# Nanobody variants against sterile alpha motif domain-containing protein 12

The target was sterile alpha motif domain-containing protein 12: SQPGYVKLSKPVALWTQQDVCKWLKKHCPNQHQIYSDSFKQHDITGRALMRLTDRKLERMGIMQDTQRQHILQQVLQLRVREEVRTLQLLTQGTATSGGSSLIAYSQQRRTRHPKQI

The starting nanobody, numbered sequentially and not by an antibody scheme, was: EVQLVESGGGLVQPGGSLTLSCAASGFTISDYIMAWYRQAPGKKRELVAGILTLDITLYMDSVKGRFTISRDNAKNSVYLQMNSLRAEDTAVYYCATARSLYDRKYPNGRLGLWGQGTLVTVSS

Predicted complex (target, then binder):
Amino acid sequence: SQPGYVKLSKPVALWTQQDVCKWLKKHCPNQHQIYSDSFKQHDITGRALMRLTDRKLERMGIMQDTQRQHILQQVLQLRVREEVRTLQLLTQGTATSGGSSLIAYSQQRRTRHPKQI
Amino acid sequence: EVQLVESGGGLVQPGGSLTLSCAASGFTISDYIMAWYRQAPGKKRELVAGILTLDITLYMDSVKGRFTISRDNAKNSVYLQMNSLRAEDTAVYYCATARSLYDRKYPNGRLGLWGQGTLVTVSS
Repeated sequence: SQPGYVKLSKPVALWTQQDVCKWLKKHCPNQHQIYSDSFKQHDITGRALMRLTDRKLERMGIMQDTQRQHILQQVLQLRVREEVRTLQLLTQGTATSGGSSLIAYSQQRRTRHPKQI
Repeated sequence: EVQLVESGGGLVQPGGSLTLSCAASGFTISDYIMAWYRQAPGKKRELVAGILTLDITLYMDSVKGRFTISRDNAKNSVYLQMNSLRAEDTAVYYCATARSLYDRKYPNGRLGLWGQGTLVTVSS
């Protein structure tokens, strides 16, 4: 089995609206066309995806409760997965030296010298 | 000043209980993932328990049902209740935090803050 090793991928906080739509197709395939149009109209990026609420989805035109709850369940699973990965990477030196795309991306954004937290 | 300070470690008999505390200063813990890690002599530091920003808790398999992580946002503190202690739980326990994956300034795993650790010895 995999001993907790985590492959690095683009953090959800950096996902574009296009990345979100790709994720939506994969995890909500039965209704993805309707959702994709709404998510595009409202510019739902990764950051916005992580903050979605039931009320926000309803205001976006997703009127069936079961559809909204399915999206929110998928978002919840995504959030948990991302935060678990963070905890696992905290003790693995590979998080700071591995995942070249993550490191390169941070450098291009003029990372400030951070205070502790 | 930003820091995490652990307390509550000590010597305890097998089957006993301890409560570890982690007081945070200089930041508000409610916005952060908080966790306890431990390191036994000659071993790698391992995740024991975590509490996510949504208050979802997780535990390594060997401590499930025996340990409970919690936080008190009003006291800006995190706790680890350890019951039914075994010799294998002997280790230095560290409180740690990591920035949420939603913080664009700090990529996954780049910024962590650790306490100095508190020793737990389980011995007859």

All structures and outcomes here were predicted by computer, not measured, and real binding may differ.

## L101K and K105E

As far as binding the target goes, L101K with K105E was predicted to be neutral. Both positions sat in the binder's CDR3 loop. L101 had rested against target E82 and T86, whereas lysine found no lasting partner, and position 105 had none before or after. The pose shifted, and the leucine's contacts seemed dispensable. The starting sequence remained the working design.

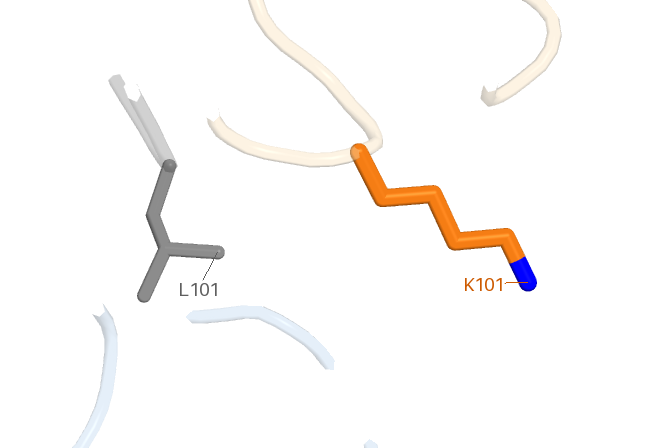
L101K, with the old binder overlaid on the new pose, the old side chain gray and the new one orange; target residues, blue in the close-ups, are too distant to appear here. Here and below, any dashes link polar atoms that lie close in one sampled model; some don't hold up in repeat predictions, and the text doesn't count them.

## L111V

Honestly, the L111V variant looked like a wash in the prediction. This CDR3 leucine had only grazed target L90, and the shorter valine grazed target L90 and S97 in a shifted pose. Swapping similar hydrophobic side chains at such a loose contact probably put little at stake. The change was not kept.

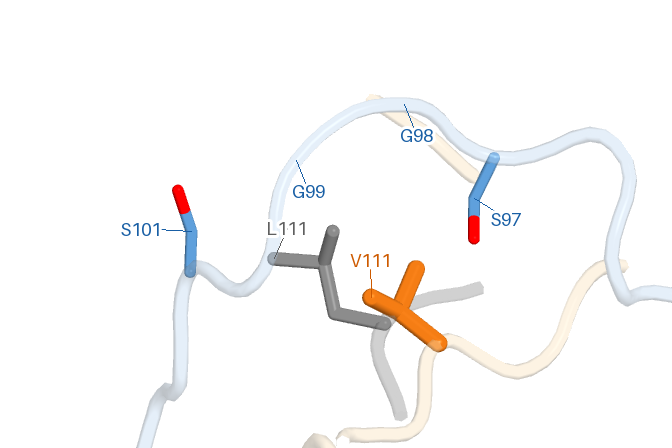
L111V near target S97, G98, G99 and S101, with the old binder overlaid on the new pose.

## F27L and R104D

Our model suggested that F27L with R104D did not affect recognition of the target. Binder position 27, in CDR1, made no consistent contact either way. In CDR3, R104 had brushed target A13 and R47, while aspartate formed a salt bridge with target R51 as the pose moved. An acid seems a natural match for these arginines, but the new pairing brought no net gain, and neither change was retained.

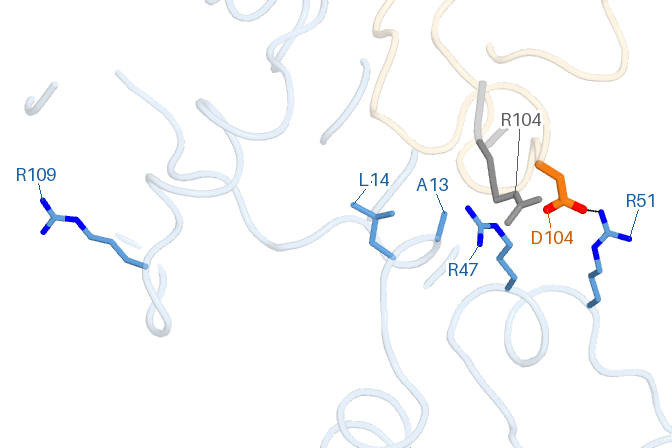
R104D with target A13, L14, R47, R51 and R109.

## L54T and G112A

For predicted binding, L54T with G112A was beneficial. In CDR2, L54 had leaned on target L76 and R79, which the smaller threonine only skimmed. In CDR3, G112 had just reached target L90, whereas alanine made a backbone-to-backbone hydrogen bond with target S101.

The pose shifted, and binder R110 gained a salt bridge with target E82, plus a hydrogen bond and packing with target T86. Alanine is less flexible than glycine and may have steadied the loop, but the two effects could not be separated. Both changes entered the working design.

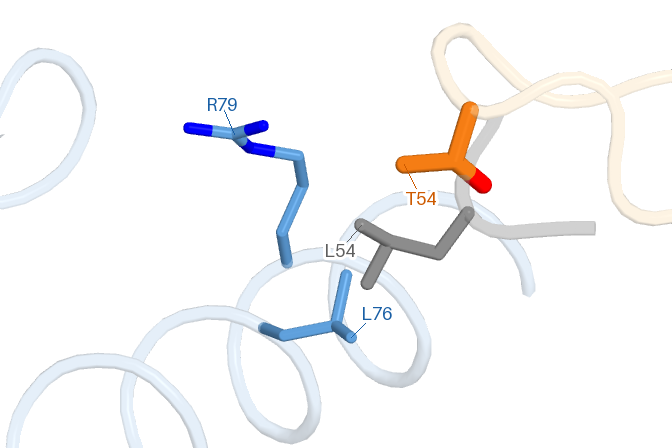
L54T beside target L76 and R79.

## I33P

The I33P variant looked like an improvement in the model. This CDR1 isoleucine had lain against E83, T86 and L87 on a target helix. Proline gave up T86 and kept the others, while binder A35 gained packing with target L87, binder L52 with target V84, and binder T54 with target L76. Binder R110 lost its hold on target T86.

Proline's compact ring restricts the backbone and may have let its neighbours settle closer to the helix. I33P was carried forward.

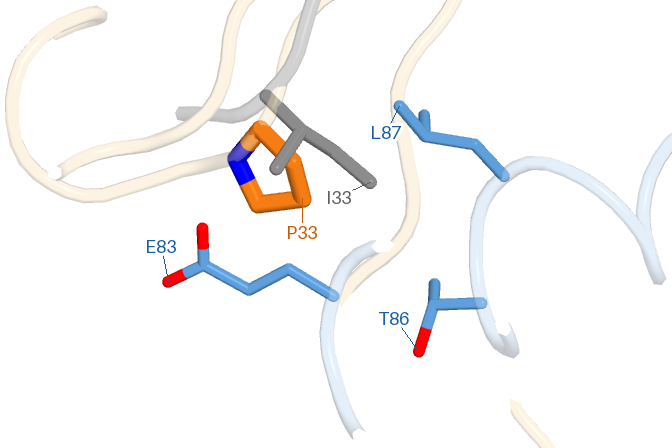
I33P against target E83, T86 and L87.

## Y106I

Our model suggested that Y106I hindered recognition of the target. The CDR3 tyrosine had covered target L102 and A104, in and just beyond a short strand, whereas isoleucine only brushed target I117. In the shifted pose, binder Y102 gained a hydrogen bond to target E83, but binder T53 lost its bond to target R79, and other packing fell away. The broad aromatic ring probably suited that surface better than a branched side chain. Y106 stayed.

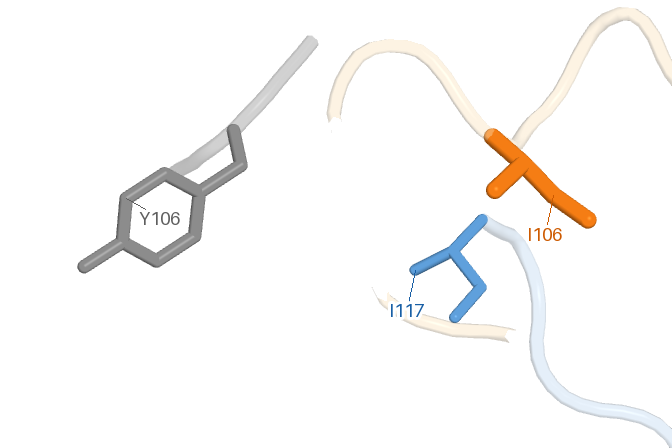
Y106I near target I117, with the old binder overlaid on the new pose.

## P33N and T97L

As far as modelled binding went, P33N with T97L was severely detrimental. Binder P33 had nestled against target E83 and L87, and T97, at the base of CDR3, had lightly touched target L90. The variant could not be placed reliably on the target, so no new contacts explained the result. Losing proline's rigidity or crowding the loop base were both plausible causes. Both changes were dropped.

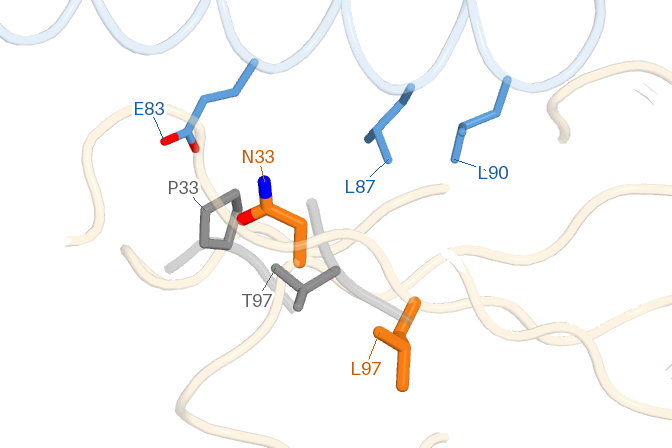
P33N and T97L with target E83, L87 and L90.

## A35Y and N108G

Honestly, the A35Y and N108G variant looked like a big step backward in the prediction. A35, in CDR1, had sat against target L87, while N108, in CDR3, had lined the target loop at L8, S9 and K10. No trustworthy pose emerged. Tyrosine may have overfilled a tight space, and glycine removed a contacting side chain, but the blame could not be assigned. The working design kept A35 and N108.

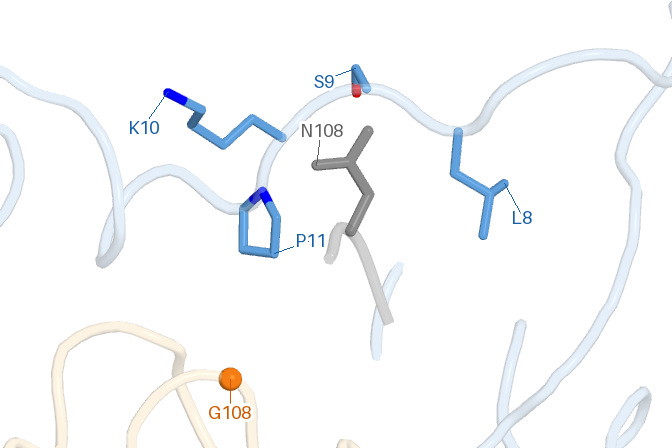
N108G near target L8, S9, K10 and P11, with the variant overlaid on the earlier design's pose.

## A35V and R110S

Our model suggested that A35V with R110S greatly hindered recognition. Valine preserved the CDR1 contact with target L87, but serine kept none of the CDR3 arginine's interactions. Despite lying near the like charge of target R85, R110 had formed a salt bridge with target E82, packed against P11 and L89, and bonded backbone to backbone with I103.

As the pose shifted, binder framework residue Y37 also lost its hydrogen bond to the target L87 backbone and its packing with L90 and T91. Either the missing arginine or valine's extra bulk could have been responsible. Neither change was kept.

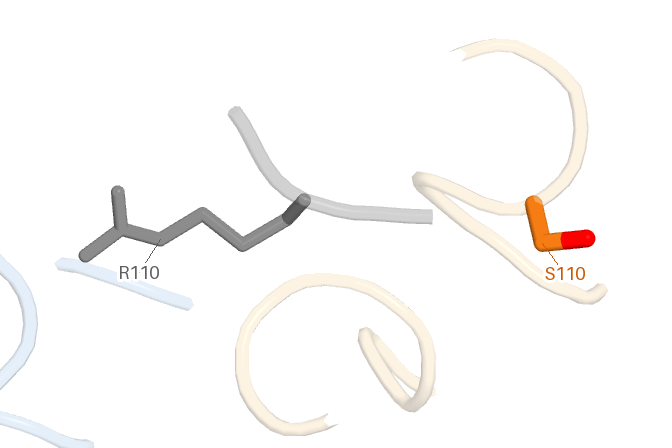
R110S, with the old binder overlaid on the new pose and no target residue near enough to show.

## Y106D and R110Y

In terms of expected binding, Y106D with R110Y was detrimental. In CDR3, aspartate lost the tyrosine's packing with target L102 and A104. The new Y110 kept the backbone bond to target I103 and lay against target T86 and Y105, but offered target E82 a hydrogen bond in place of a salt bridge. The pose also moved. Losing the ring at 106 and the charge at 110 may both have mattered, and the pair was discarded.

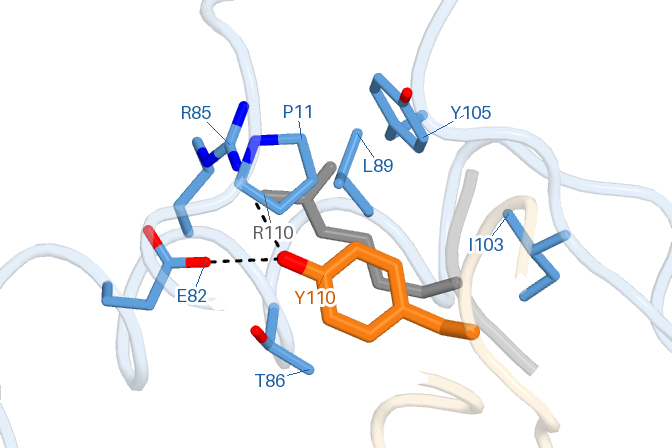
R110Y among target P11, E82, R85, T86, L89, I103 and Y105.

## S100V

The modelled S100V variant looked like a wash. The binder's CDR3 serine had touched target P11 and L14, and the more hydrophobic valine added A13. With a shift in pose, binder R110 gained a hydrogen bond to target T86, while binder T53, Y106 and N108 lost contact with target R79, A104 and L8, respectively. Gains and losses apparently cancelled, so serine stayed.

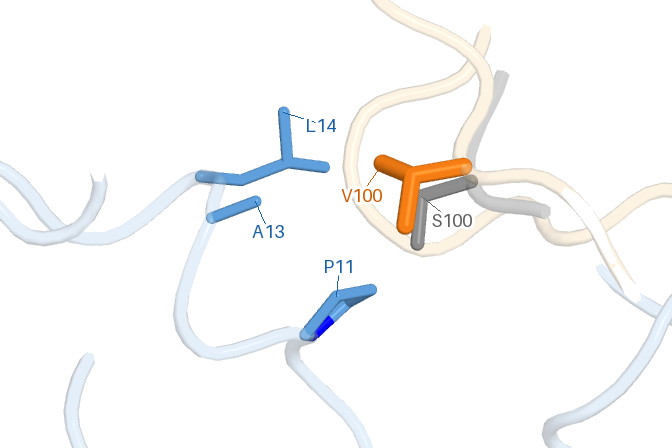
Binder S100V near target P11, A13 and L14, with the old binder overlaid on the new pose.

## P33I and S100F

Our model suggested that P33I with S100F impaired recognition of the target. Isoleucine in CDR1 regained target T86, but binder L52 and T54 lost the packing with target V84 and L76 that had arrived with proline. In CDR3, phenylalanine kept target P11 and lost L14. The decline fitted the earlier preference for proline, although the bulky ring may have contributed. The working design was unchanged.

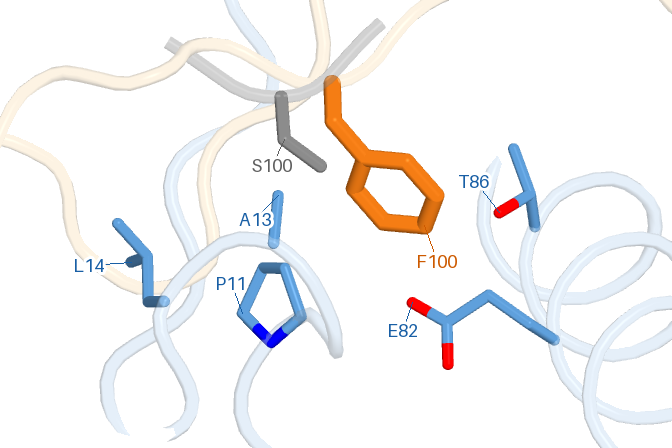
Binder S100F with target P11, A13, L14, E82 and T86.

## A35Y and L111D

As far as binding the target goes, A35Y with L111D was predicted to be highly detrimental. The CDR1 tyrosine hydrogen-bonded to the backbone of target E83 and pressed on L87 and L90, but in a different pose. In CDR3, L111 had by now been resting on the target strand at S100 and S101, and aspartate made no stable contact.

Every variant that enlarged A35 had fared far worse, suggesting limited room, though each carried a second change. This pair was also set aside.

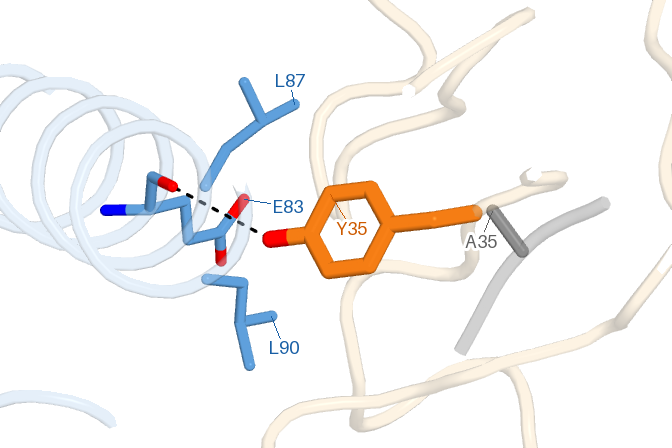
A35Y against target E83, L87 and L90.

## L111A and A112G

Honestly, the L111A and A112G variant looked no better or worse in the model. These CDR3 residues lost their packing with target S100, S101 and I103 and the backbone bond to S101, leaving light touches around target L90. Binder Y106 lost its packing too.

New contacts in the shifted pose may have compensated, with binder L47 meeting target Q88, binder A98 meeting target T86, and the binder S100 backbone bonding to target R47. A112 thus seemed inessential in this setting, but the working design kept both it and L111.

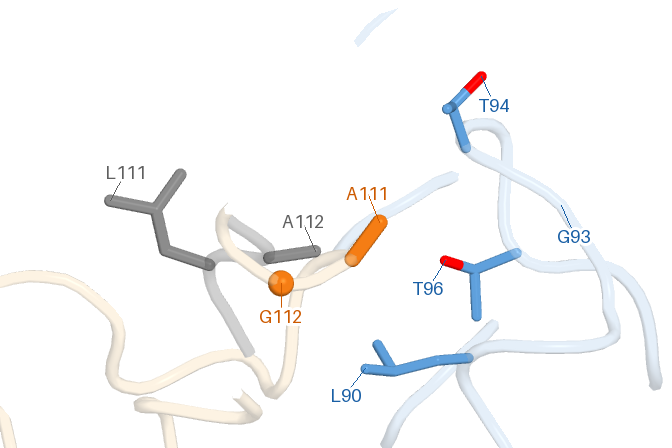
L111A and A112G near target L90, G93, T94 and T96, with the old binder overlaid on the new pose.

## T53K and A98I

Our model suggested that T53K with A98I sharply hindered recognition. In CDR2, T53 had hydrogen-bonded to target R79 and E83. Lysine kept the backbone bond to E83 and formed a salt bridge with it, but lost R79. In CDR3, isoleucine added target T86 to alanine's contact with L90.

Meanwhile, binder P33, L52 and T54 lost packing with target E83, V84 and L76, respectively. One or both larger side chains may have propped the binder away from the helix. Neither was adopted.

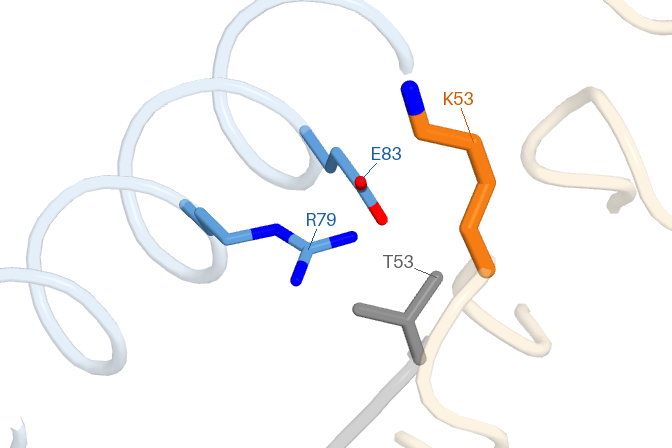
T53K beside target R79 and E83.

## M34V

For computed binding, M34V was neutral. Methionine and valine at this CDR1 position both made only glancing contact with target L87. Although it lay between binder P33 and A35, this side chain probably contributed little to the interface. M34 remained.

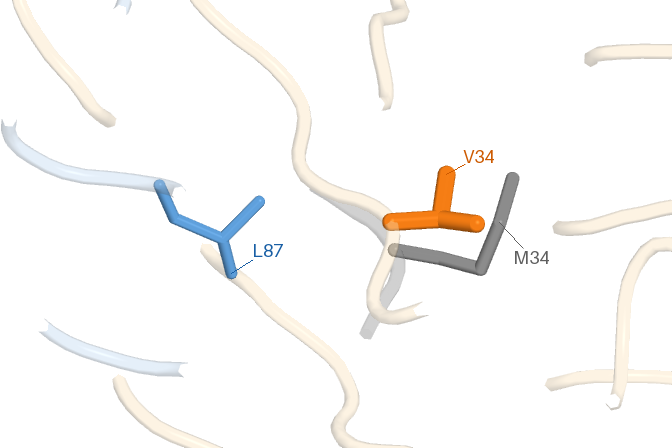
M34V near target L87.

## S100D

The S100D variant looked like a wash in the prediction. Aspartate in CDR3 gave up serine's contacts with target P11 and L14, a nonpolar patch with little to offer a charge. Binder R110 gained a hydrogen bond to target T86, while binder T53, A98 and Y106 lost contact with target R79, L90 and A104, respectively. The contacts did not explain why these losses cost so little. Serine was retained.

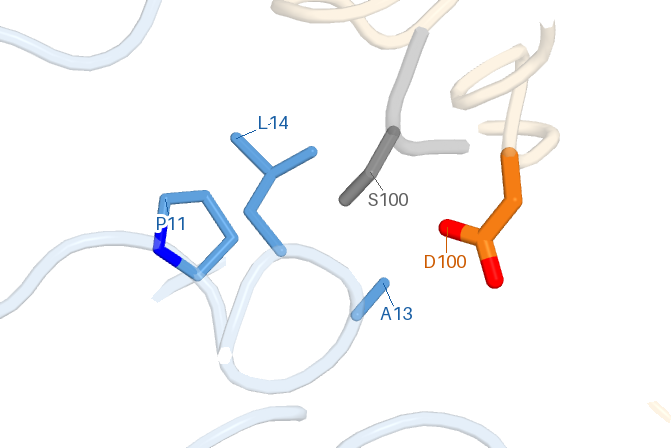
Binder S100D near target P11, A13 and L14.

## The design with I33P, L54T and G112A

The best design overall carried I33P, L54T and G112A: EVQLVESGGGLVQPGGSLTLSCAASGFTISDYPMAWYRQAPGKKRELVAGILTTDITLYMDSVKGRFTISRDNAKNSVYLQMNSLRAEDTAVYYCATARSLYDRKYPNGRLALWGQGTLVTVSS

Its predicted binding ranked far above that of the starting nanobody, with moderate confidence in the modelled interface.

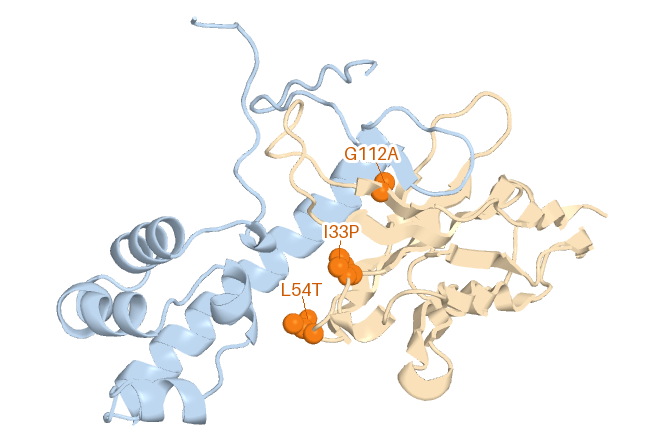
The final complex, with the target pale blue, the binder pale orange and the I33P, L54T and G112A side chains as orange spheres.

## What this target wants from a binder

The predictions favored a close fit along the target's helical surface from L76 to T91. On the binder, that meant compact P33 and small A35 against target L87, hydrophobic L52 against target V80 and V84, and short, hydrogen-bonding T53 at target R79 and E83. Binder Y37, A98 and W114 covered target L90. Proline at 33 was the only change to help on its own, while T54 and A112 helped as a pair.

In CDR3, the model favored aromatic Y106 over target L102 and A104, and apparently a long, positive R110 reaching target E82. Binder positions 34 and 100 tolerated valine, and 100 also took aspartate, while 111 and 112 could shrink together without a clear cost.

The predictions argued against removing the ring at binder position 106. More tentatively, since these changes came in pairs, they also argued against replacing P33 or R110, stripping the N108 side chain, putting an acid at 111, or adding bulk at 35, 53, 97 or 98. A new salt bridge or hydrogen bond was no guarantee of better predicted binding, especially when the surrounding packing suffered.